Designing an antibody against an Alistipes S24 family peptidase

The target is an S24 family peptidase from Alistipes, possibly a single domain of it.

Target sequence: METTLIPKCDGGLRIVGDSMYPLLKSGDIVFYKQVHDIMHSIIWGEMYLISFYIDGDEYVSGKYLQKSDIPDHIVLVSYNEHHKPMEIHINRIRALAFIKASLRLNSLK

Starting antibody Fv, with heavy (H:) and light (L:) chains each numbered sequentially: VH: EVQLVESGGGLVQPGGSLRLSCAASGFTVRDDYVHWVRQAPGKGLEWVAYIYAKKDFTYYADSVKGRFTISADTSKNTAYLQMNSLRAEDTAVYYCARKEVGDDDKMSPVRFLDYWGQGTLVTVSS VL: DIQMTQSPSSLSASVGDRVTITCRASQSIGRLLAWYQQKPGKAPKLLIYSASYLQSGVPSRFSGSRSGTDFTLTISSLQPEDFATYYCQQQVGYESTFGQGTKVEIK

Folding the sequences together gives this model.
Amino acid sequence: METTLIPKCDGGLRIVGDSMYPLLKSGDIVFYKQVHDIMHSIIWGEMYLISFYIDGDEYVSGKYLQKSDIPDHIVLVSYNEHHKPMEIHINRIRALAFIKASLRLNSLK
Amino acid sequence: EVQLVESGGGLVQPGGSLRLSCAASGFTVRDDYVHWVRQAPGKGLEWVAYIYAKKDFTYYADSVKGRFTISADTSKNTAYLQMNSLRAEDTAVYYCARKEVGDDDKMSPVRFLDYWGQGTLVTVSS
Amino acid sequence: DIQMTQSPSSLSASVGDRVTITCRASQSIGRLLAWYQQKPGKAPKLLIYSASYLQSGVPSRFSGSRSGTDFTLTISSLQPEDFATYYCQQQVGYESTFGQGTKVEIK
Repeated sequence: METTLIPKCDGGLRIVGDSMYPLLKSGDIVFYKQVHDIMHSIIWGEMYLISFYIDGDEYVSGKYLQKSDIPDHIVLVSYNEHHKPMEIHINRIRALAFIKASLRLNSLK
Repeated sequence: EVQLVESGGGLVQPGGSLRLSCAASGFTVRDDYVHWVRQAPGKGLEWVAYIYAKKDFTYYADSVKGRFTISADTSKNTAYLQMNSLRAEDTAVYYCARKEVGDDDKMSPVRFLDYWGQGTLVTVSS
Repeated sequence: DIQMTQSPSSLSASVGDRVTITCRASQSIGRLLAWYQQKPGKAPKLLIYSASYLQSGVPSRFSGSRSGTDFTLTISSLQPEDFATYYCQQQVGYESTFGQGTKVEIK
């Protein structure tokens, strides 16, 4: 289930997986603002929601983005230290969004 | 298995030129990065330059930019460092080192300098 | 430009000691850091990559960790072959920077 945004943003979606654990946990809702010019609009070191393809499968993940030492590549850094920093060619990126806010729905009181 | 062998070091006067070679085996110079890292006597490591010959991409440290040129001859599986306008502060042991490149078609882990040569000494002195 | 400040510049230790070496980045580098060991007259050898991953063939007494911009190399029980100089290296973007090194000497 997707939730729509509360702050000024383009959408919300529920996090799956553990790449940003424990900063973002599976089930947290992130609110994002889409980045339209991937080559020129990245604020390096900041956290983004990134959608990319590997072998025809789409993946959506929260990542910190860092500069690569290869042209047309970026480095994806997970908050969770059990995930190695990874390089990816920018042509594999379907969508990029800046994470504006997050919401965690805790258990009932 | 993976080896890098530097050669071409020696004594040269200030303002002179020297070309270093980095002969590689166990990997293809075209397909991986080759870095040059230097170490002045009794001092720490200083990164100098790298080449990614597959994409014809080079990058230089500010201290050598405009004076040094890195290149590769893929038919000889060898990288080169052409050093011009040499200065006393360029005196160092020069190492070449490999950084493995992942598949351009896939996401791959960030890599570091896993294999180094034994170095070649360059002395710049009057 | 990213500066890497290593401390201490040297230390003396005995076989069996726990040794800790610290490297501080002048700005955020994520986990894009490696540790190298260098013995006199020899080339550097990669020990730890991406801050905390052990390179193949490196003994498990070596470990790496990060807290913010502070990176730590730990040798849990120093062995005679561990007396060497250790360097950190950052690799953000096209330029790379080494720390100035930490010499580990026998006491």

All structures here are computed, so every effect on binding is a prediction rather than a measurement.

The first variant is L:G30L + L:V92S. Both original residues only graze the target's Q66, and L:V92 also brushes K67 (target residues carry no prefix). The pair is predicted to improve binding and becomes the baseline. L:L30 lies against G45, Y64, Q66 and V77, while L:S92 hydrogen bonds to Q66. Leucine plausibly covers surface that glycine left bare, and serine offers the glutamine a polar partner, though their contributions cannot be separated.

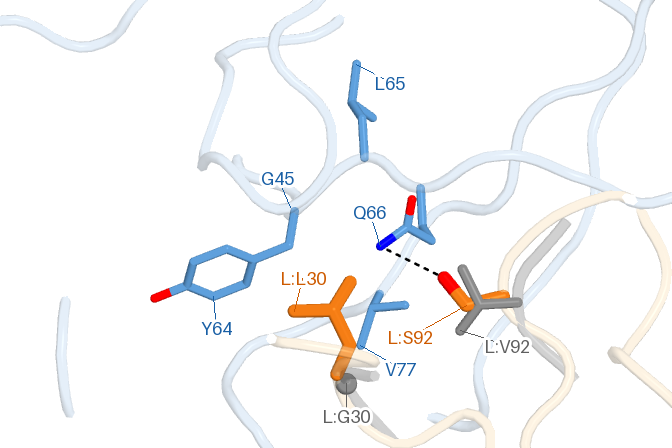
L:G30L + L:V92S near G45, Y64, Q66 and V77, with old side chains in gray, new ones in orange and target residues in blue. Each close-up shows one of several predicted models, with close polar atoms joined by dashes; the discussion ignores those that don't recur across predictions.

Next comes H:V110L + L:R31I. H:V110, in CDR-H3, nestles among V75, P85, M86 and E87, while L:R31 hydrogen bonds to the backbone of S78 and H83. Predicted binding is severely impaired, and the model cannot place the antibody reliably. Isoleucine cannot make arginine's side-chain hydrogen bonds, and leucine may crowd the valine's niche. Either could be responsible.

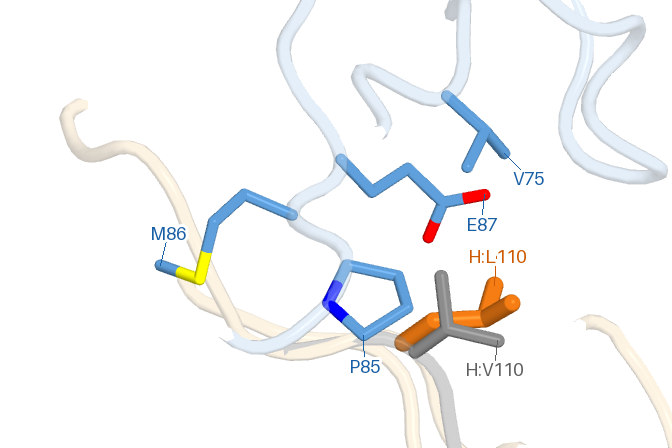
H:V110L beside V75, P85, M86 and E87.

H:S108V + H:P109M changes two neighbors in CDR-H3. The serine forms a backbone-to-backbone hydrogen bond with E87, and the proline rests on M86. This combination is predicted to impair binding. The backbone bond survives, and methionine reaches K84 as well as M86, so the local contacts do not explain the loss. Removing proline may loosen the loop, but the valine could also contribute.

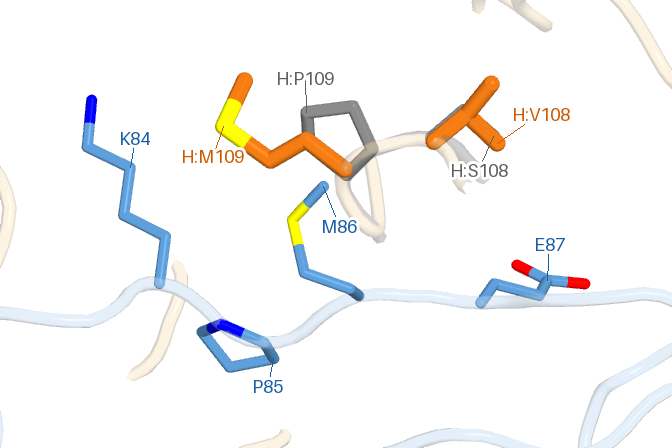
H:S108V + H:P109M alongside K84, P85, M86 and E87.

H:F57H replaces a CDR-H2 ring that leans on P71. Predicted binding is essentially unchanged, and the baseline stays. Histidine keeps the P71 contact and adds a hydrogen bond to the D69 backbone, but H:Y50 loses its own bond to that backbone, and other polar contacts shift. The gains and losses may simply cancel.

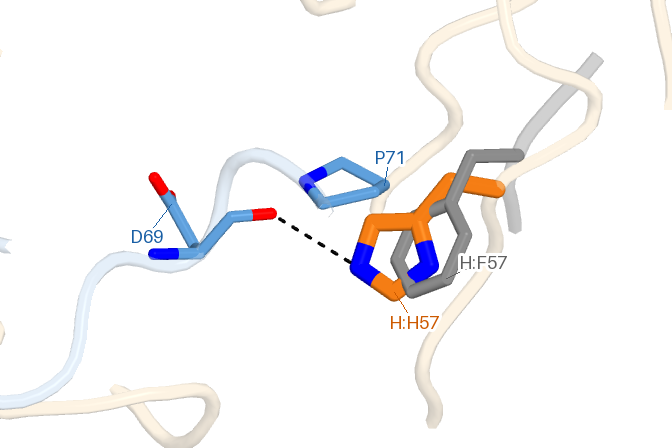
H:F57H next to D69 and P71.

L:L30W enlarges the CDR-L1 leucine that covers G45, Y64, Q66 and V77. The mutation is predicted to impair binding. Tryptophan touches the same residues, but L:R31 loses contact with P85, L:L32 with Q66, and a salt bridge from H:K106 to D55 disappears. The bulky ring probably displaces its neighbors without reaching anything new.

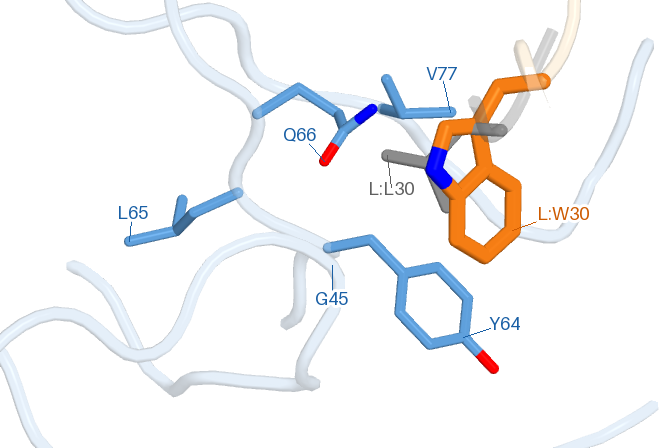
L:L30W against G45, Y64, Q66 and V77.

In H:K99P, the residue replaced is a CDR-H3 lysine that forms a salt bridge with D69. A large impairment of binding is predicted, and no dependable complex emerges. Proline removes the positive charge and constrains the backbone at the base of the loop, so the cause could be the lost bridge, an altered loop shape or both.

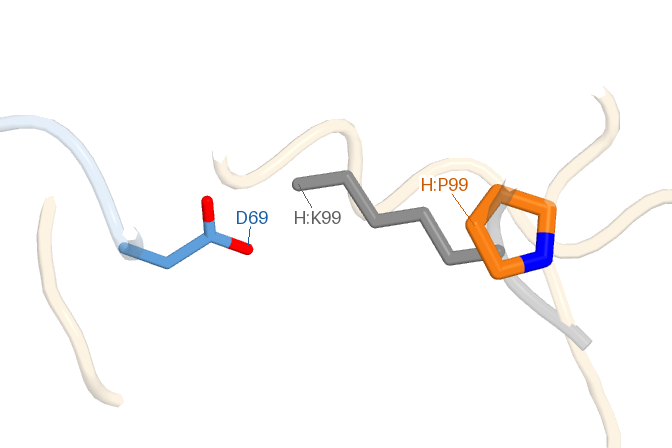
H:K99P near D69, with the variant laid onto the baseline's pose.

H:V110T puts a hydroxyl in place of one methyl group on the valine seated among V75, P85, M86 and E87. It is predicted to impair binding. Threonine retains the backbone hydrogen bond to P85 but loses the snug side-chain contacts, and the H:K106 bridge to D55 goes too. Since the two side chains are so alike in shape, this niche appears to prefer a nonpolar occupant.

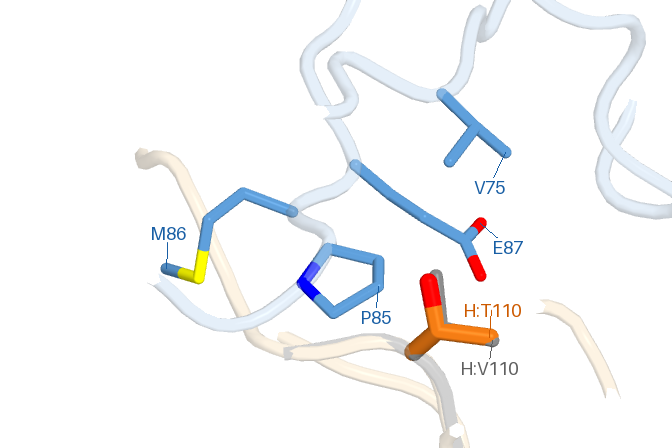
H:V110T among V75, P85, M86 and E87.

L:L32F + L:S50G alters two residues that meet at P85, with the leucine also touching Q66 and V75. Together they are predicted to impair binding greatly, leaving the docking uncertain. Phenylalanine may be too large for the space, while glycine gives up a contact and makes CDR-L2 more flexible.

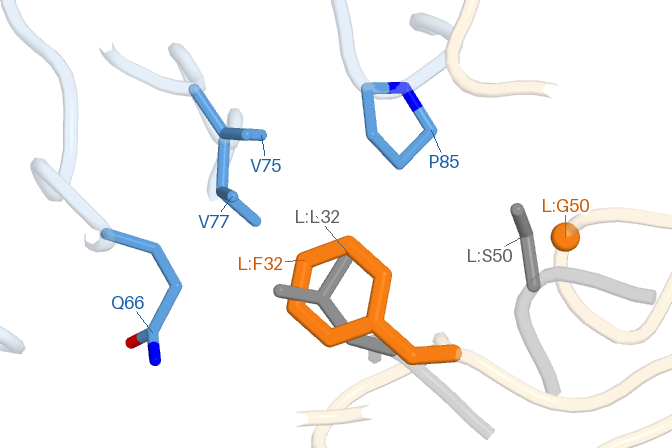
L:L32F + L:S50G around Q66, V75, V77 and P85.

L:S28D + L:L30V changes a serine that just skims Q66 and the leucine over G45, Y64, Q66 and V77. Here the prediction is a steep loss of binding, with no trustworthy arrangement of the partners. Valine may be too short to span the leucine's patch, although the new negative charge could also be at fault.

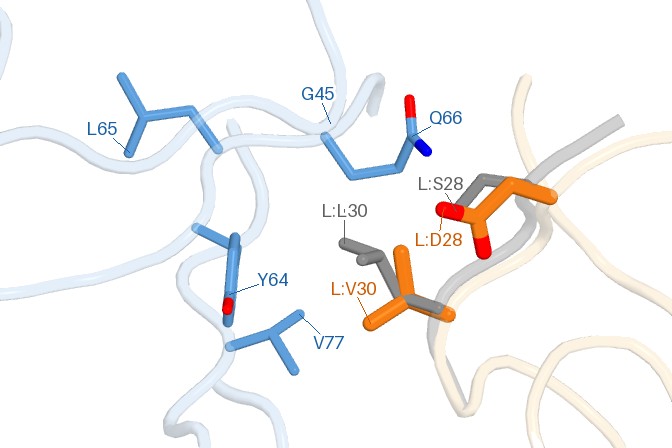
L:S28D + L:L30V by G45, Y64, Q66 and V77.

L:L32N swaps the leucine between Q66, V75 and P85 for a polar residue of similar size. Binding is predicted to be impaired. Asparagine hydrogen bonds to Q66 but lets go of V75 and P85. Elsewhere, a salt bridge from H:D105 to R92 appears as the one from H:K106 to D55 vanishes. The new hydrogen bond seems a poor trade for covering nonpolar surface.

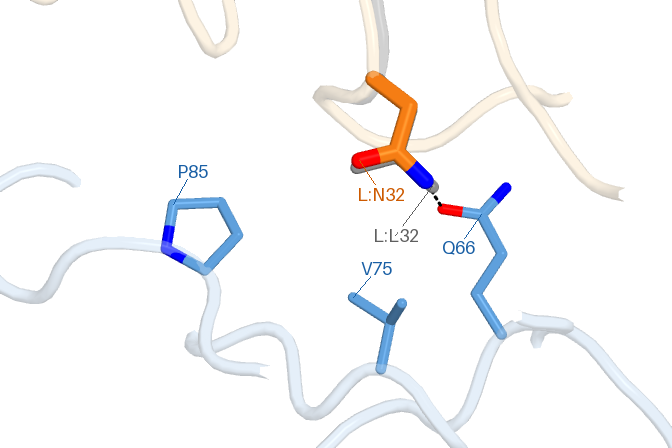
L:L32N facing Q66, V75 and P85.

H:S108Y places a large ring where serine contributes only its backbone bond to E87. This is predicted to improve binding, and the variant becomes the baseline. Tyrosine preserves that bond, lies against I70 and E87, and hydrogen bonds to H73. Its reach probably lets it use surface that serine could not, outweighing some contacts lost by H:Y33 and H:Y50 around D69 and I70.

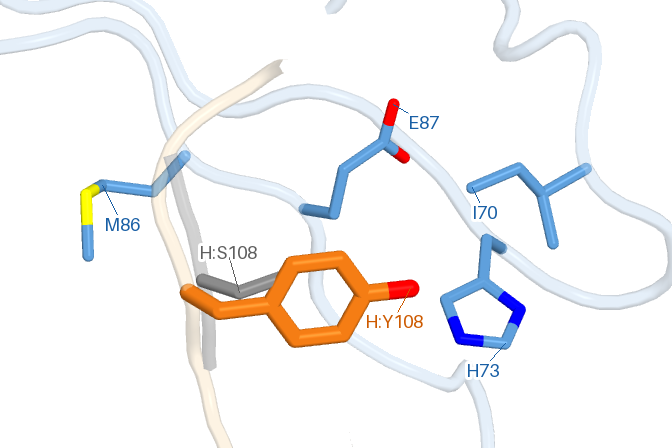
H:S108Y with I70, H73, M86 and E87.

H:Y108R + L:R31H replaces that tyrosine, along with the arginine that bonds to the backbone of S78 and H83. The pair is predicted to impair binding sharply, and the model finds no convincing fit. Histidine may be too short to reach those backbone groups. Both substitutions at L:R31 accompany a collapse, but neither comes alone, and here losing the tyrosine may matter too.

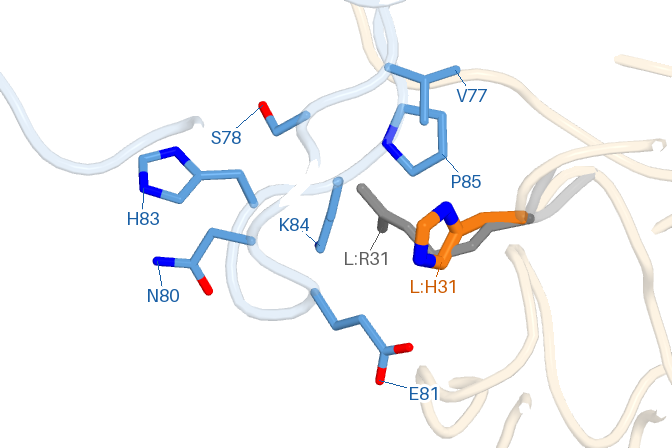
L:R31H near S78, E81, H83 and P85.

H:F57W + L:L32G enlarges the ring on P71 and removes the side chain that touches Q66, V75 and P85. The prediction is impaired binding. Tryptophan still contacts only P71, and glycine makes no lasting contact with the target. The missing leucine is a likely cause, consistent with L:L32N, though tryptophan's effect is not isolated.

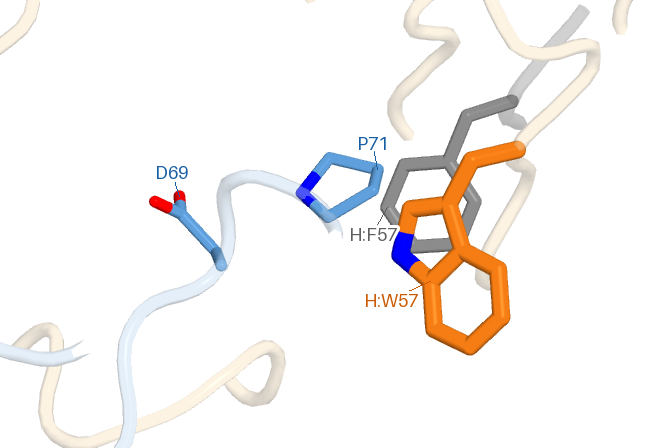
H:F57W beside D69 and P71.

H:Y33L changes a CDR-H1 tyrosine that touches I70 and hydrogen bonds to the D69 backbone. The mutation is predicted to improve binding and is carried forward. Leucine sits against both D69 and I70, H:Y50 regains its bond to the D69 backbone, and H:Y52 now meets I70, although H:Y108 no longer does. The smaller side chain may let this target loop settle closer to CDR-H2.

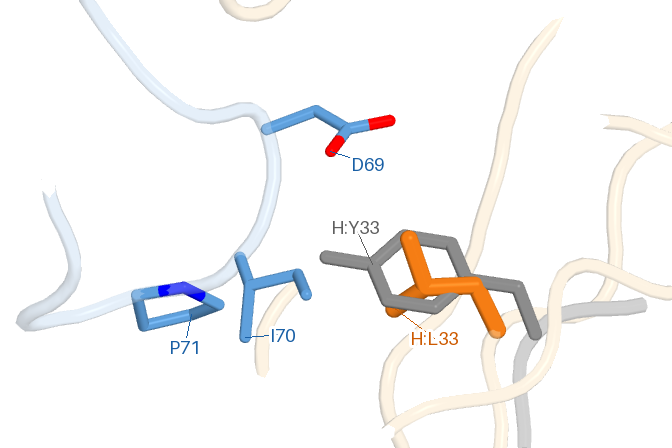
H:Y33L against D69, I70 and P71.

The best design overall is H:Y33L + H:S108Y + L:G30L + L:V92S. It has a confidently modeled interface and is predicted to bind far better than the starting antibody.

Final sequence: VH: EVQLVESGGGLVQPGGSLRLSCAASGFTVRDDLVHWVRQAPGKGLEWVAYIYAKKDFTYYADSVKGRFTISADTSKNTAYLQMNSLRAEDTAVYYCARKEVGDDDKMYPVRFLDYWGQGTLVTVSS VL: DIQMTQSPSSLSASVGDRVTITCRASQSILRLLAWYQQKPGKAPKLLIYSASYLQSGVPSRFSGSRSGTDFTLTISSLQPEDFATYYCQQQSGYESTFGQGTKVEIK

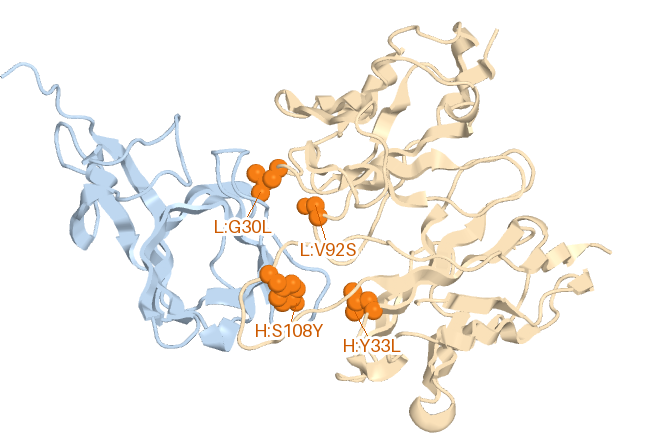
The final complex, with the target in pale blue, the antibody in pale orange and side chains that differ from the start as orange spheres.

For this target, the predictions favor nonpolar side chains of moderate size at several spots: valine at H:110 and leucine at L:32 around V75 and P85, leucine at L:30 over Y64, Q66 and V77, and leucine at H:33 against D69 and I70. CDR-H3 runs along P85 to I88, with backbone bonds from H:V110 and H:Y108, and with H:P109 resting on M86. Tyrosine is favored at H:108, although its bond to H73 does not persist in the final model. H:M107 covers F52, I54, M86 and I88, but no variant tests it.

Among the polar contacts, the predictions favor keeping H:K99, which ends up bridging both D69 and E87, and L:S92 beside Q66. L:R31 also looks worth keeping for its bonds to the S78 and H83 backbone, though the evidence for both light-chain residues comes from paired mutations. H:57 accepts either phenylalanine or histidine against P71.

The predictions argue against polar replacements at H:110 and L:32, tryptophan at L:30 and proline at H:99. An extra hydrogen bond is not enough by itself: the favored side chains are those that suit the size and polarity of their patch while leaving their neighbors well seated.